The binder covered a patch of helix and adjoining loop on a transcriptional regulator from Xanthomonadales, where valine, isoleucine, phenylalanine and leucine side chains lay among charged neighbours. It was a nanobody (VHH), numbered here sequentially along its chain rather than by an antibody scheme. All structures and outcomes were computed, and none was checked by experiment.

Target sequence: MTNKDSLKKAISLAGGQRRLAAALGIKQPSISEWLKRGQVPVERVARVTQITGMTREELRPDIFGLGEPMDRKRGKAA

Starting nanobody: QVQLQESGGGLVQPGGSLRLSCIASGRTSDIAFIGWFRQVPGKERTFVSGILWNSGDTYYVNSVKGRFTISRDRAKNTVYLQMNSLKPEDTAVYYCAAVLHGKPGPYWGQGTQVTVSS

Structure prediction before any mutation:
Amino acid sequence: MTNKDSLKKAISLAGGQRRLAAALGIKQPSISEWLKRGQVPVERVARVTQITGMTREELRPDIFGLGEPMDRKRGKAA
Amino acid sequence: QVQLQESGGGLVQPGGSLRLSCIASGRTSDIAFIGWFRQVPGKERTFVSGILWNSGDTYYVNSVKGRFTISRDRAKNTVYLQMNSLKPEDTAVYYCAAVLHGKPGPYWGQGTQVTVSS
């Protein structure tokens, strides 16, 4: 829904901030910084989709999810 | 703080080609990503293609893969969209947008019309 809600979902699906950071090969404080900004950085979207199964449209709806006039069934990569 | 100017739109026949340009100015050092979007009257703007500024990694929606190529010239702060094998369904106003590091929402250009018609 919001960029922040998507980030929280990604953290949950990965099993927590530490596990997400480890999967990305970054330090956990980077995830805390993403939470302060309320979004997954666009340069990390591809790897977060691989780790969590979320789509890029889910992770950054403000960029990839614009202009959906139809049903919002989006569990799949576009 | 970032301004974008699109150009290169026009009228072409089906199967034709156009190259769109997007020149960024202002606080361009913060750009993380530039994307192209398109809008058909009566519908919302949709993502077409984008490029990560530093890595050069590219994104395309399925309907344009193999036909459109996005590229960048960092020295000129310019992104290009080469559009080949154009179809009538590609007809739209095309916008470029910049995503800045640590900032909400894209910054939008004014748009350029692309019309593909017999």

In the starting model, the binder's F33 in CDR1 lay against target V42, I63 and F64. From CDR2, L52 met target V42 and E43 and Y59 met F64, while V99 in CDR3 rested on target I63. The binder's framework extended the interface over target R56, L66 and G67. Each mutant was made from the best design so far, the incumbent, and compared with it.

H101Y changed a CDR3 histidine that only grazed target E43. Predicted affinity was lower, and the starting design remained the incumbent. The mutant could not be placed reliably on the target, so no contacts explained the result. A larger ring may have been a poorer neighbour for the glutamate.

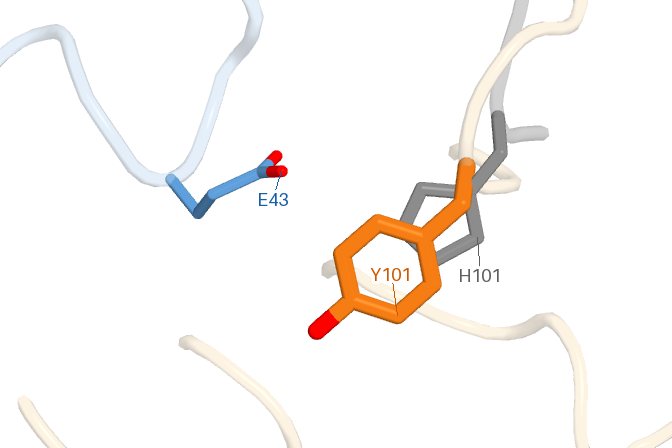
H101Y beside target E43, with the old side chain in gray, the new one in orange and the target in blue. Throughout, dashed lines are the polar contacts of just the one model drawn; a bond that most other predictions lack is treated as absent in the text.

A32Y put a large aromatic ring in CDR1, where alanine had lightly touched target V42 and E43. The mutation was predicted to be severely damaging and was dropped. No dependable binding pose emerged, possibly because there was too little room for tyrosine so close to the target helix.

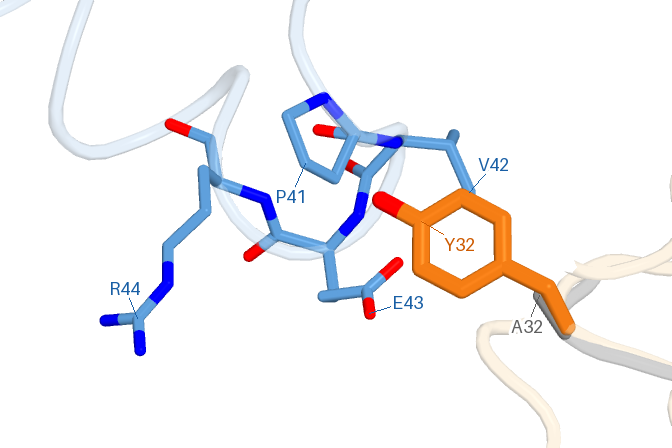
A32Y laid onto the earlier design's pose, with target P41, V42, E43 and R44.

In CDR3, K103V replaced a lysine that had marginal contact with target Q39. Predicted affinity fell, so lysine stayed. The binder shifted, and the valine found no consistent partner. A short, branched hydrophobic residue may have suited this polar edge less well than a long, flexible, charged one.

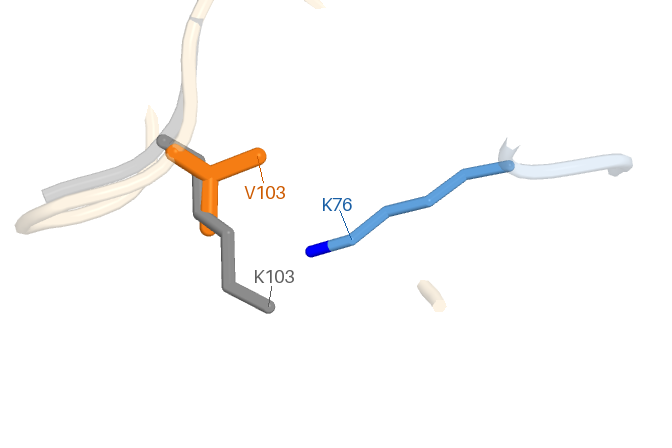
K103V with target K76, the old binder laid onto the new pose.

L52R introduced a positive charge at the CDR2 leucine that rested against target V42 and E43. Predicted affinity dropped sharply, and the incumbent stood. The model gave no trustworthy placement for the mutant. Although arginine can pair with glutamate, any such attraction apparently failed to replace the fit of leucine against the valine.

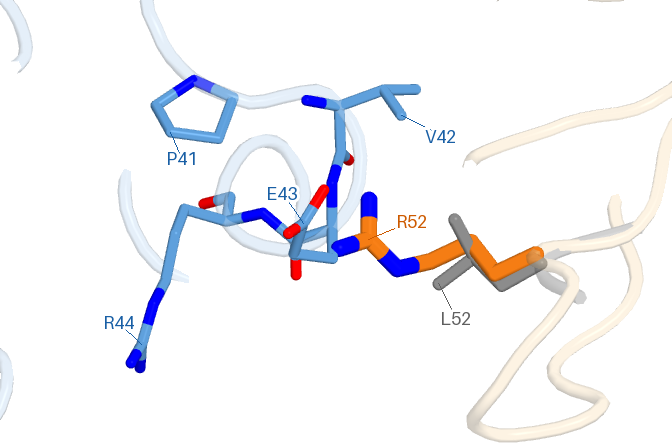
L52R laid onto the earlier design's pose, near target P41, V42, E43 and R44.

A32G removed the methyl group of the CDR1 alanine that skimmed target V42 and E43. Predicted affinity was much lower, and alanine was retained. The pose was again uncertain. Glycine may have loosened the loop, and together with the tyrosine result this suggested a need for a small residue that still restrained the backbone.

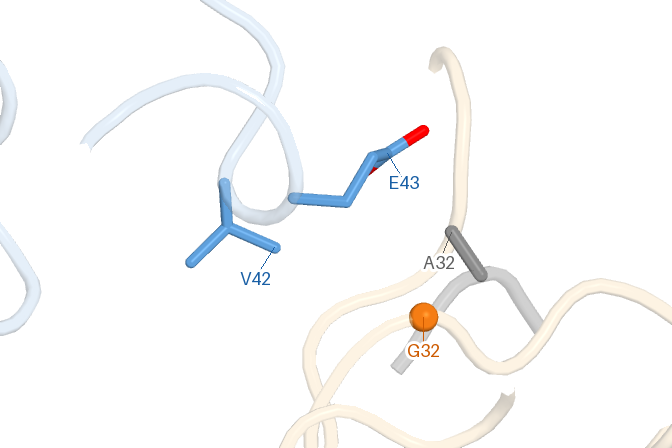
A32G next to target V42 and E43.

F33M exchanged the CDR1 ring lying on target V42, I63 and F64 for a flexible thioether chain. Predicted affinity rose, and this mutant became the incumbent. Methionine itself kept only V42, but the pose shifted: binder Y59 gained target R56, binder V99 gained target V42, and binder H101 formed a hydrogen bond to target E43. The benefit probably came from this resettling of the wider interface.

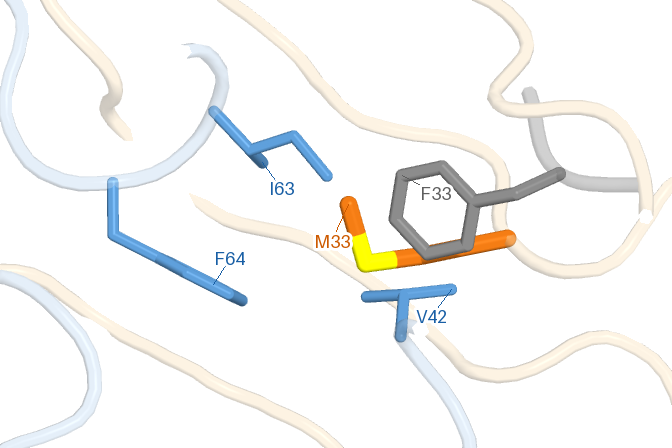
F33M with target V42, I63 and F64.

P106L altered a CDR3 proline that brushed target D62. The mutation was predicted to be advantageous and was carried forward with M33. Leucine lay more fully against D62, and binder M33 now reached target F64, although the backbone of binder G105 lost a hydrogen bond to D62. Closer packing, perhaps helped by release of the proline's backbone constraint, seemed to outweigh that loss.

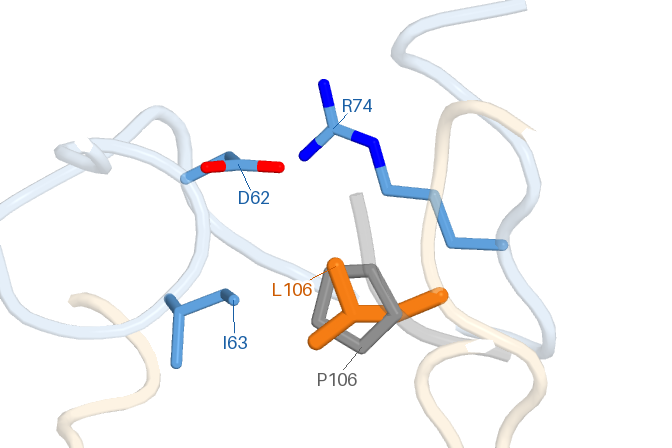
P106L with target D62, I63 and R74, the old binder laid onto the new pose.

Y59F took the hydroxyl off the CDR2 tyrosine that sat against target R56 and F64. It was predicted to be tolerated, with essentially no change, and the incumbent kept tyrosine. Phenylalanine touched the same residues, which suggested that the ring did the work and the hydroxyl added little.

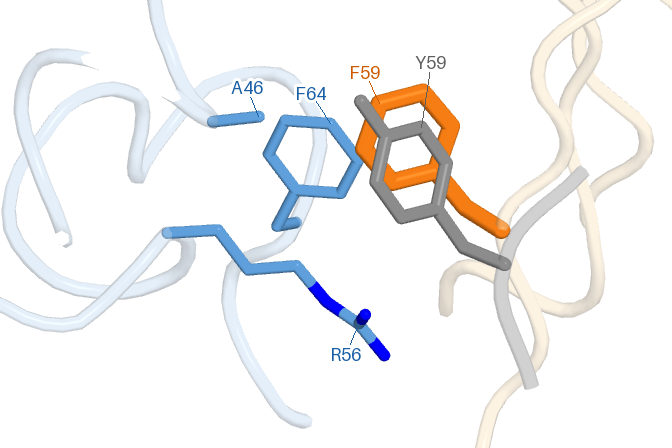
Y59F among target A46, R56 and F64.

L106N placed a polar amide in CDR3 where leucine leaned on target D62. Predicted affinity fell steeply, so leucine remained. Asparagine made only glancing contact with D62, and binder M33 lost target F64. This reversed the packing gained with P106L, implying that leucine's nonpolar bulk helped seat the binder even beside an acidic residue.

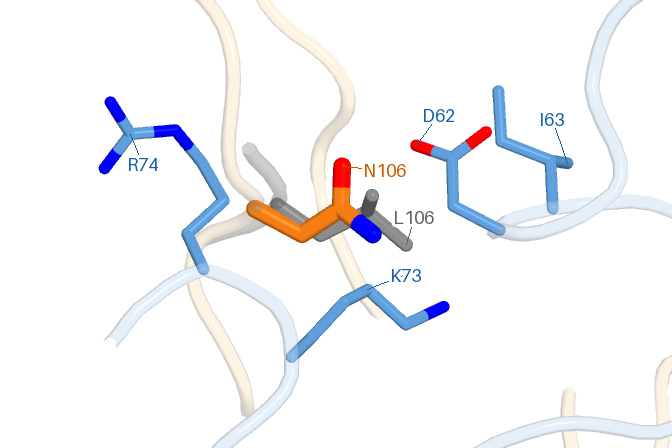
L106N near target D62, I63, K73 and R74.

One mutant combined M33F, Y59F and P104T. In the incumbent, M33 by then contacted target V42, I63 and F64, Y59 lay on target R56 and F64, and P104 in CDR3 just reached target Q39. Predicted affinity was higher, and all three mutations joined L106 in the new incumbent. Both phenylalanines kept their predecessors' partners, while threonine lightly touched target R37 and Q39. These small differences did not explain the gain, and no single mutation could be credited. Y59F alone had been neutral and methionine had earlier outperformed phenylalanine at 33, so the effects may have depended on the surrounding sequence.

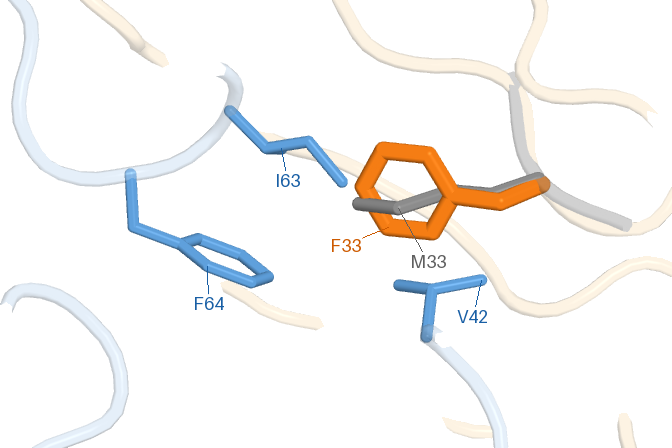
M33F with target V42, I63 and F64, the old binder laid onto the new pose.

F33I substituted a branched aliphatic chain for the restored CDR1 ring spanning target V42, I63 and F64. It was predicted to be highly damaging and was not kept. Isoleucine reached only V42, and a hydrogen bond between the backbones of binder F47 and target L66 disappeared. Methionine had once done well with V42 alone, so the trouble may have been isoleucine's shorter, stiffer shape as much as the missing contacts.

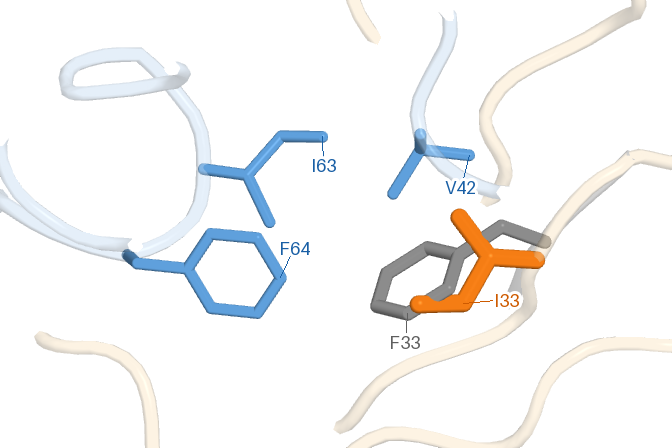
F33I alongside target V42, I63 and F64.

V99W greatly enlarged a CDR3 residue nestled against target V42 and I63. The mutant's predicted affinity was far lower, and valine was retained. No convincing complex was obtained. The indole probably could not fit in the space that valine occupied and held the surfaces apart.

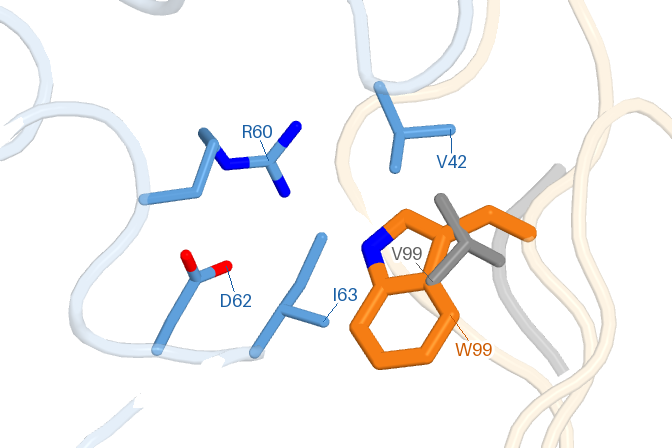
V99W with target V42, R60, D62 and I63.

K103R swapped one basic residue for another at a CDR3 position whose backbone was now hydrogen bonded to target Q39. Predicted affinity was about the same, leaving the incumbent in place. Arginine preserved that bond, as was reasonable for a main-chain interaction. Elsewhere, binder R38 and S63 lost their polar links to target E68, and binder F47 lost its backbone bond to target L66. The contacts did not reveal why those losses cost so little.

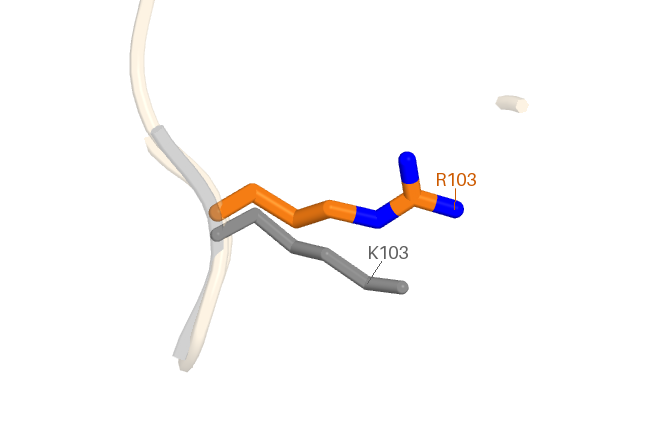
K103R, with no target residue close enough to be drawn.

F33G stripped away the CDR1 side chain that covered target V42, I63 and F64. A large fall in predicted affinity followed, and phenylalanine stayed. Glycine made no lasting contact with the target. It presumably left the hydrophobic patch poorly covered and may also have made the loop more mobile.

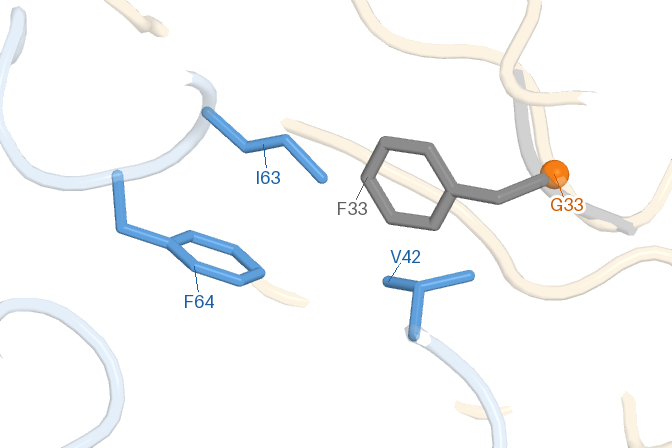
F33G facing target V42, I63 and F64.

F33L, F59H and T104V were made together, one in each CDR. Beforehand, F33 lay across target V42, I63 and F64, F59 met target R56 and F64, and T104 grazed target R37 and Q39. The combination was predicted to be strongly damaging, and none of it was adopted. Leucine held only V42, histidine kept both partners and added a hydrogen bond to R56, and valine made the same faint contacts as threonine. The backbone bond from binder F47 to target L66 was lost. The resemblance to F33I made leucine a plausible cause, but the mutations were not tested separately.

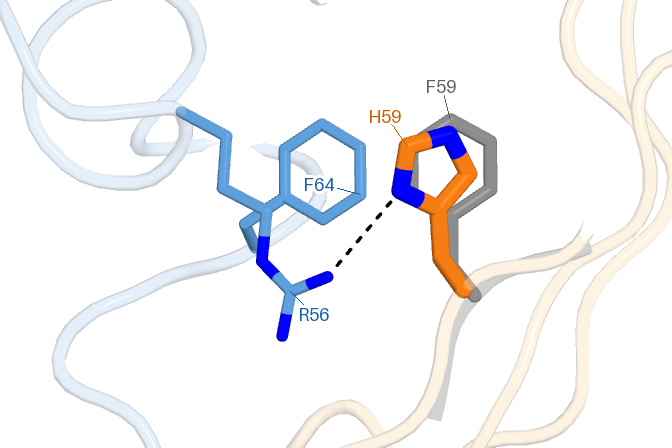
F59H with target R56 and F64.

L52H brought a polar ring to the CDR2 site where leucine contacted target V42 and E43. Predicted affinity was much lower, and the incumbent was unchanged. Histidine retained V42 but not E43. The salt bridge from binder R38 to target E68 also went, as did the hydrogen bond from the backbone of binder Y60 to target R56. Taken with L52R, this suggested that the site needed leucine's shape or nonpolar character, despite the nearby glutamate.

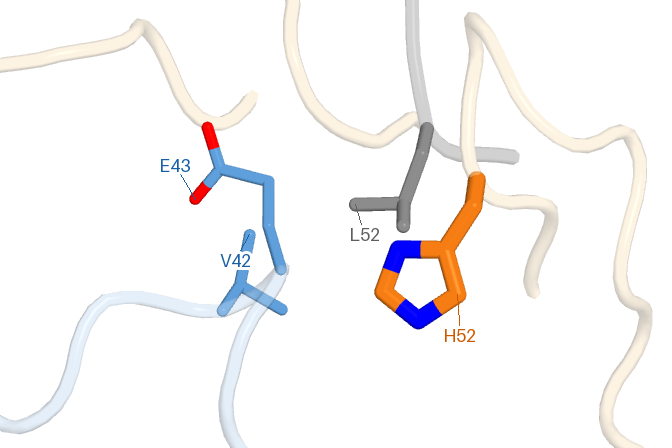
L52H beside target V42 and E43.

The best design overall came from the M33F, Y59F and P104T mutant. Because position 33 had returned to phenylalanine, it differed from the start by Y59F, P104T and P106L. Its predicted affinity was far higher than that of the starting nanobody, and its interface was modelled with confidence.

Final nanobody: QVQLQESGGGLVQPGGSLRLSCIASGRTSDIAFIGWFRQVPGKERTFVSGILWNSGDTFYVNSVKGRFTISRDRAKNTVYLQMNSLKPEDTAVYYCAAVLHGKTGLYWGQGTQVTVSS

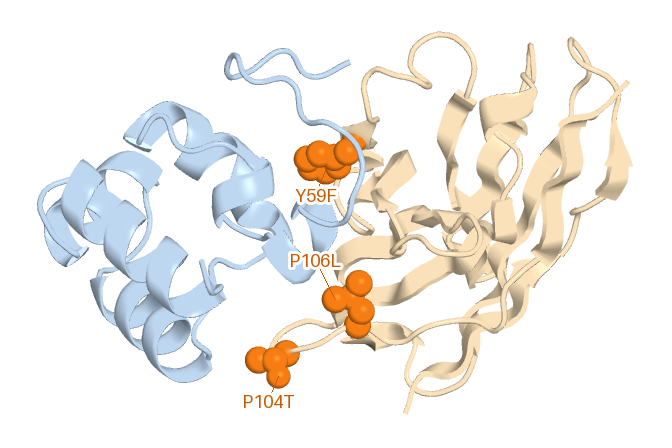
The whole final complex, with the target in pale blue, the binder in pale orange and the side chains that differ from the start as orange spheres.

Against this target, the predictions favored well-fitted hydrophobic cover over V42, I63 and F64. Binder position 33 did best with phenylalanine or methionine, depending on context, and both could span that patch. Around it, the preferred binder residues were a nonpolar leucine at 52, a compact valine at 99, a small alanine at 32 and either phenylalanine or tyrosine at 59. Framework F37 and F47 completed the cover but were never varied. Leucine was favored over proline and asparagine at 106, although its contact with target D62 was not prominent in the final model.

Polar contacts surrounded this core. Binder H101 bonded to target E43, and the backbones of binder G102 and K103 bonded to target R37 and Q39, with lysine or arginine acceptable at 103. In the framework, R38 and S63 engaged target E68, while the backbones of F47 and Y60 held target L66 and R56, though the E68 and L66 links could be lost at little predicted cost. The predictions argued against bulky rings at 32 or 99, glycine at 32 or 33, isoleucine at 33, tyrosine at 101 and valine at 103. They also disfavored replacing the leucines at 52 and 106 with the polar or charged residues tried, even with acidic target side chains close by.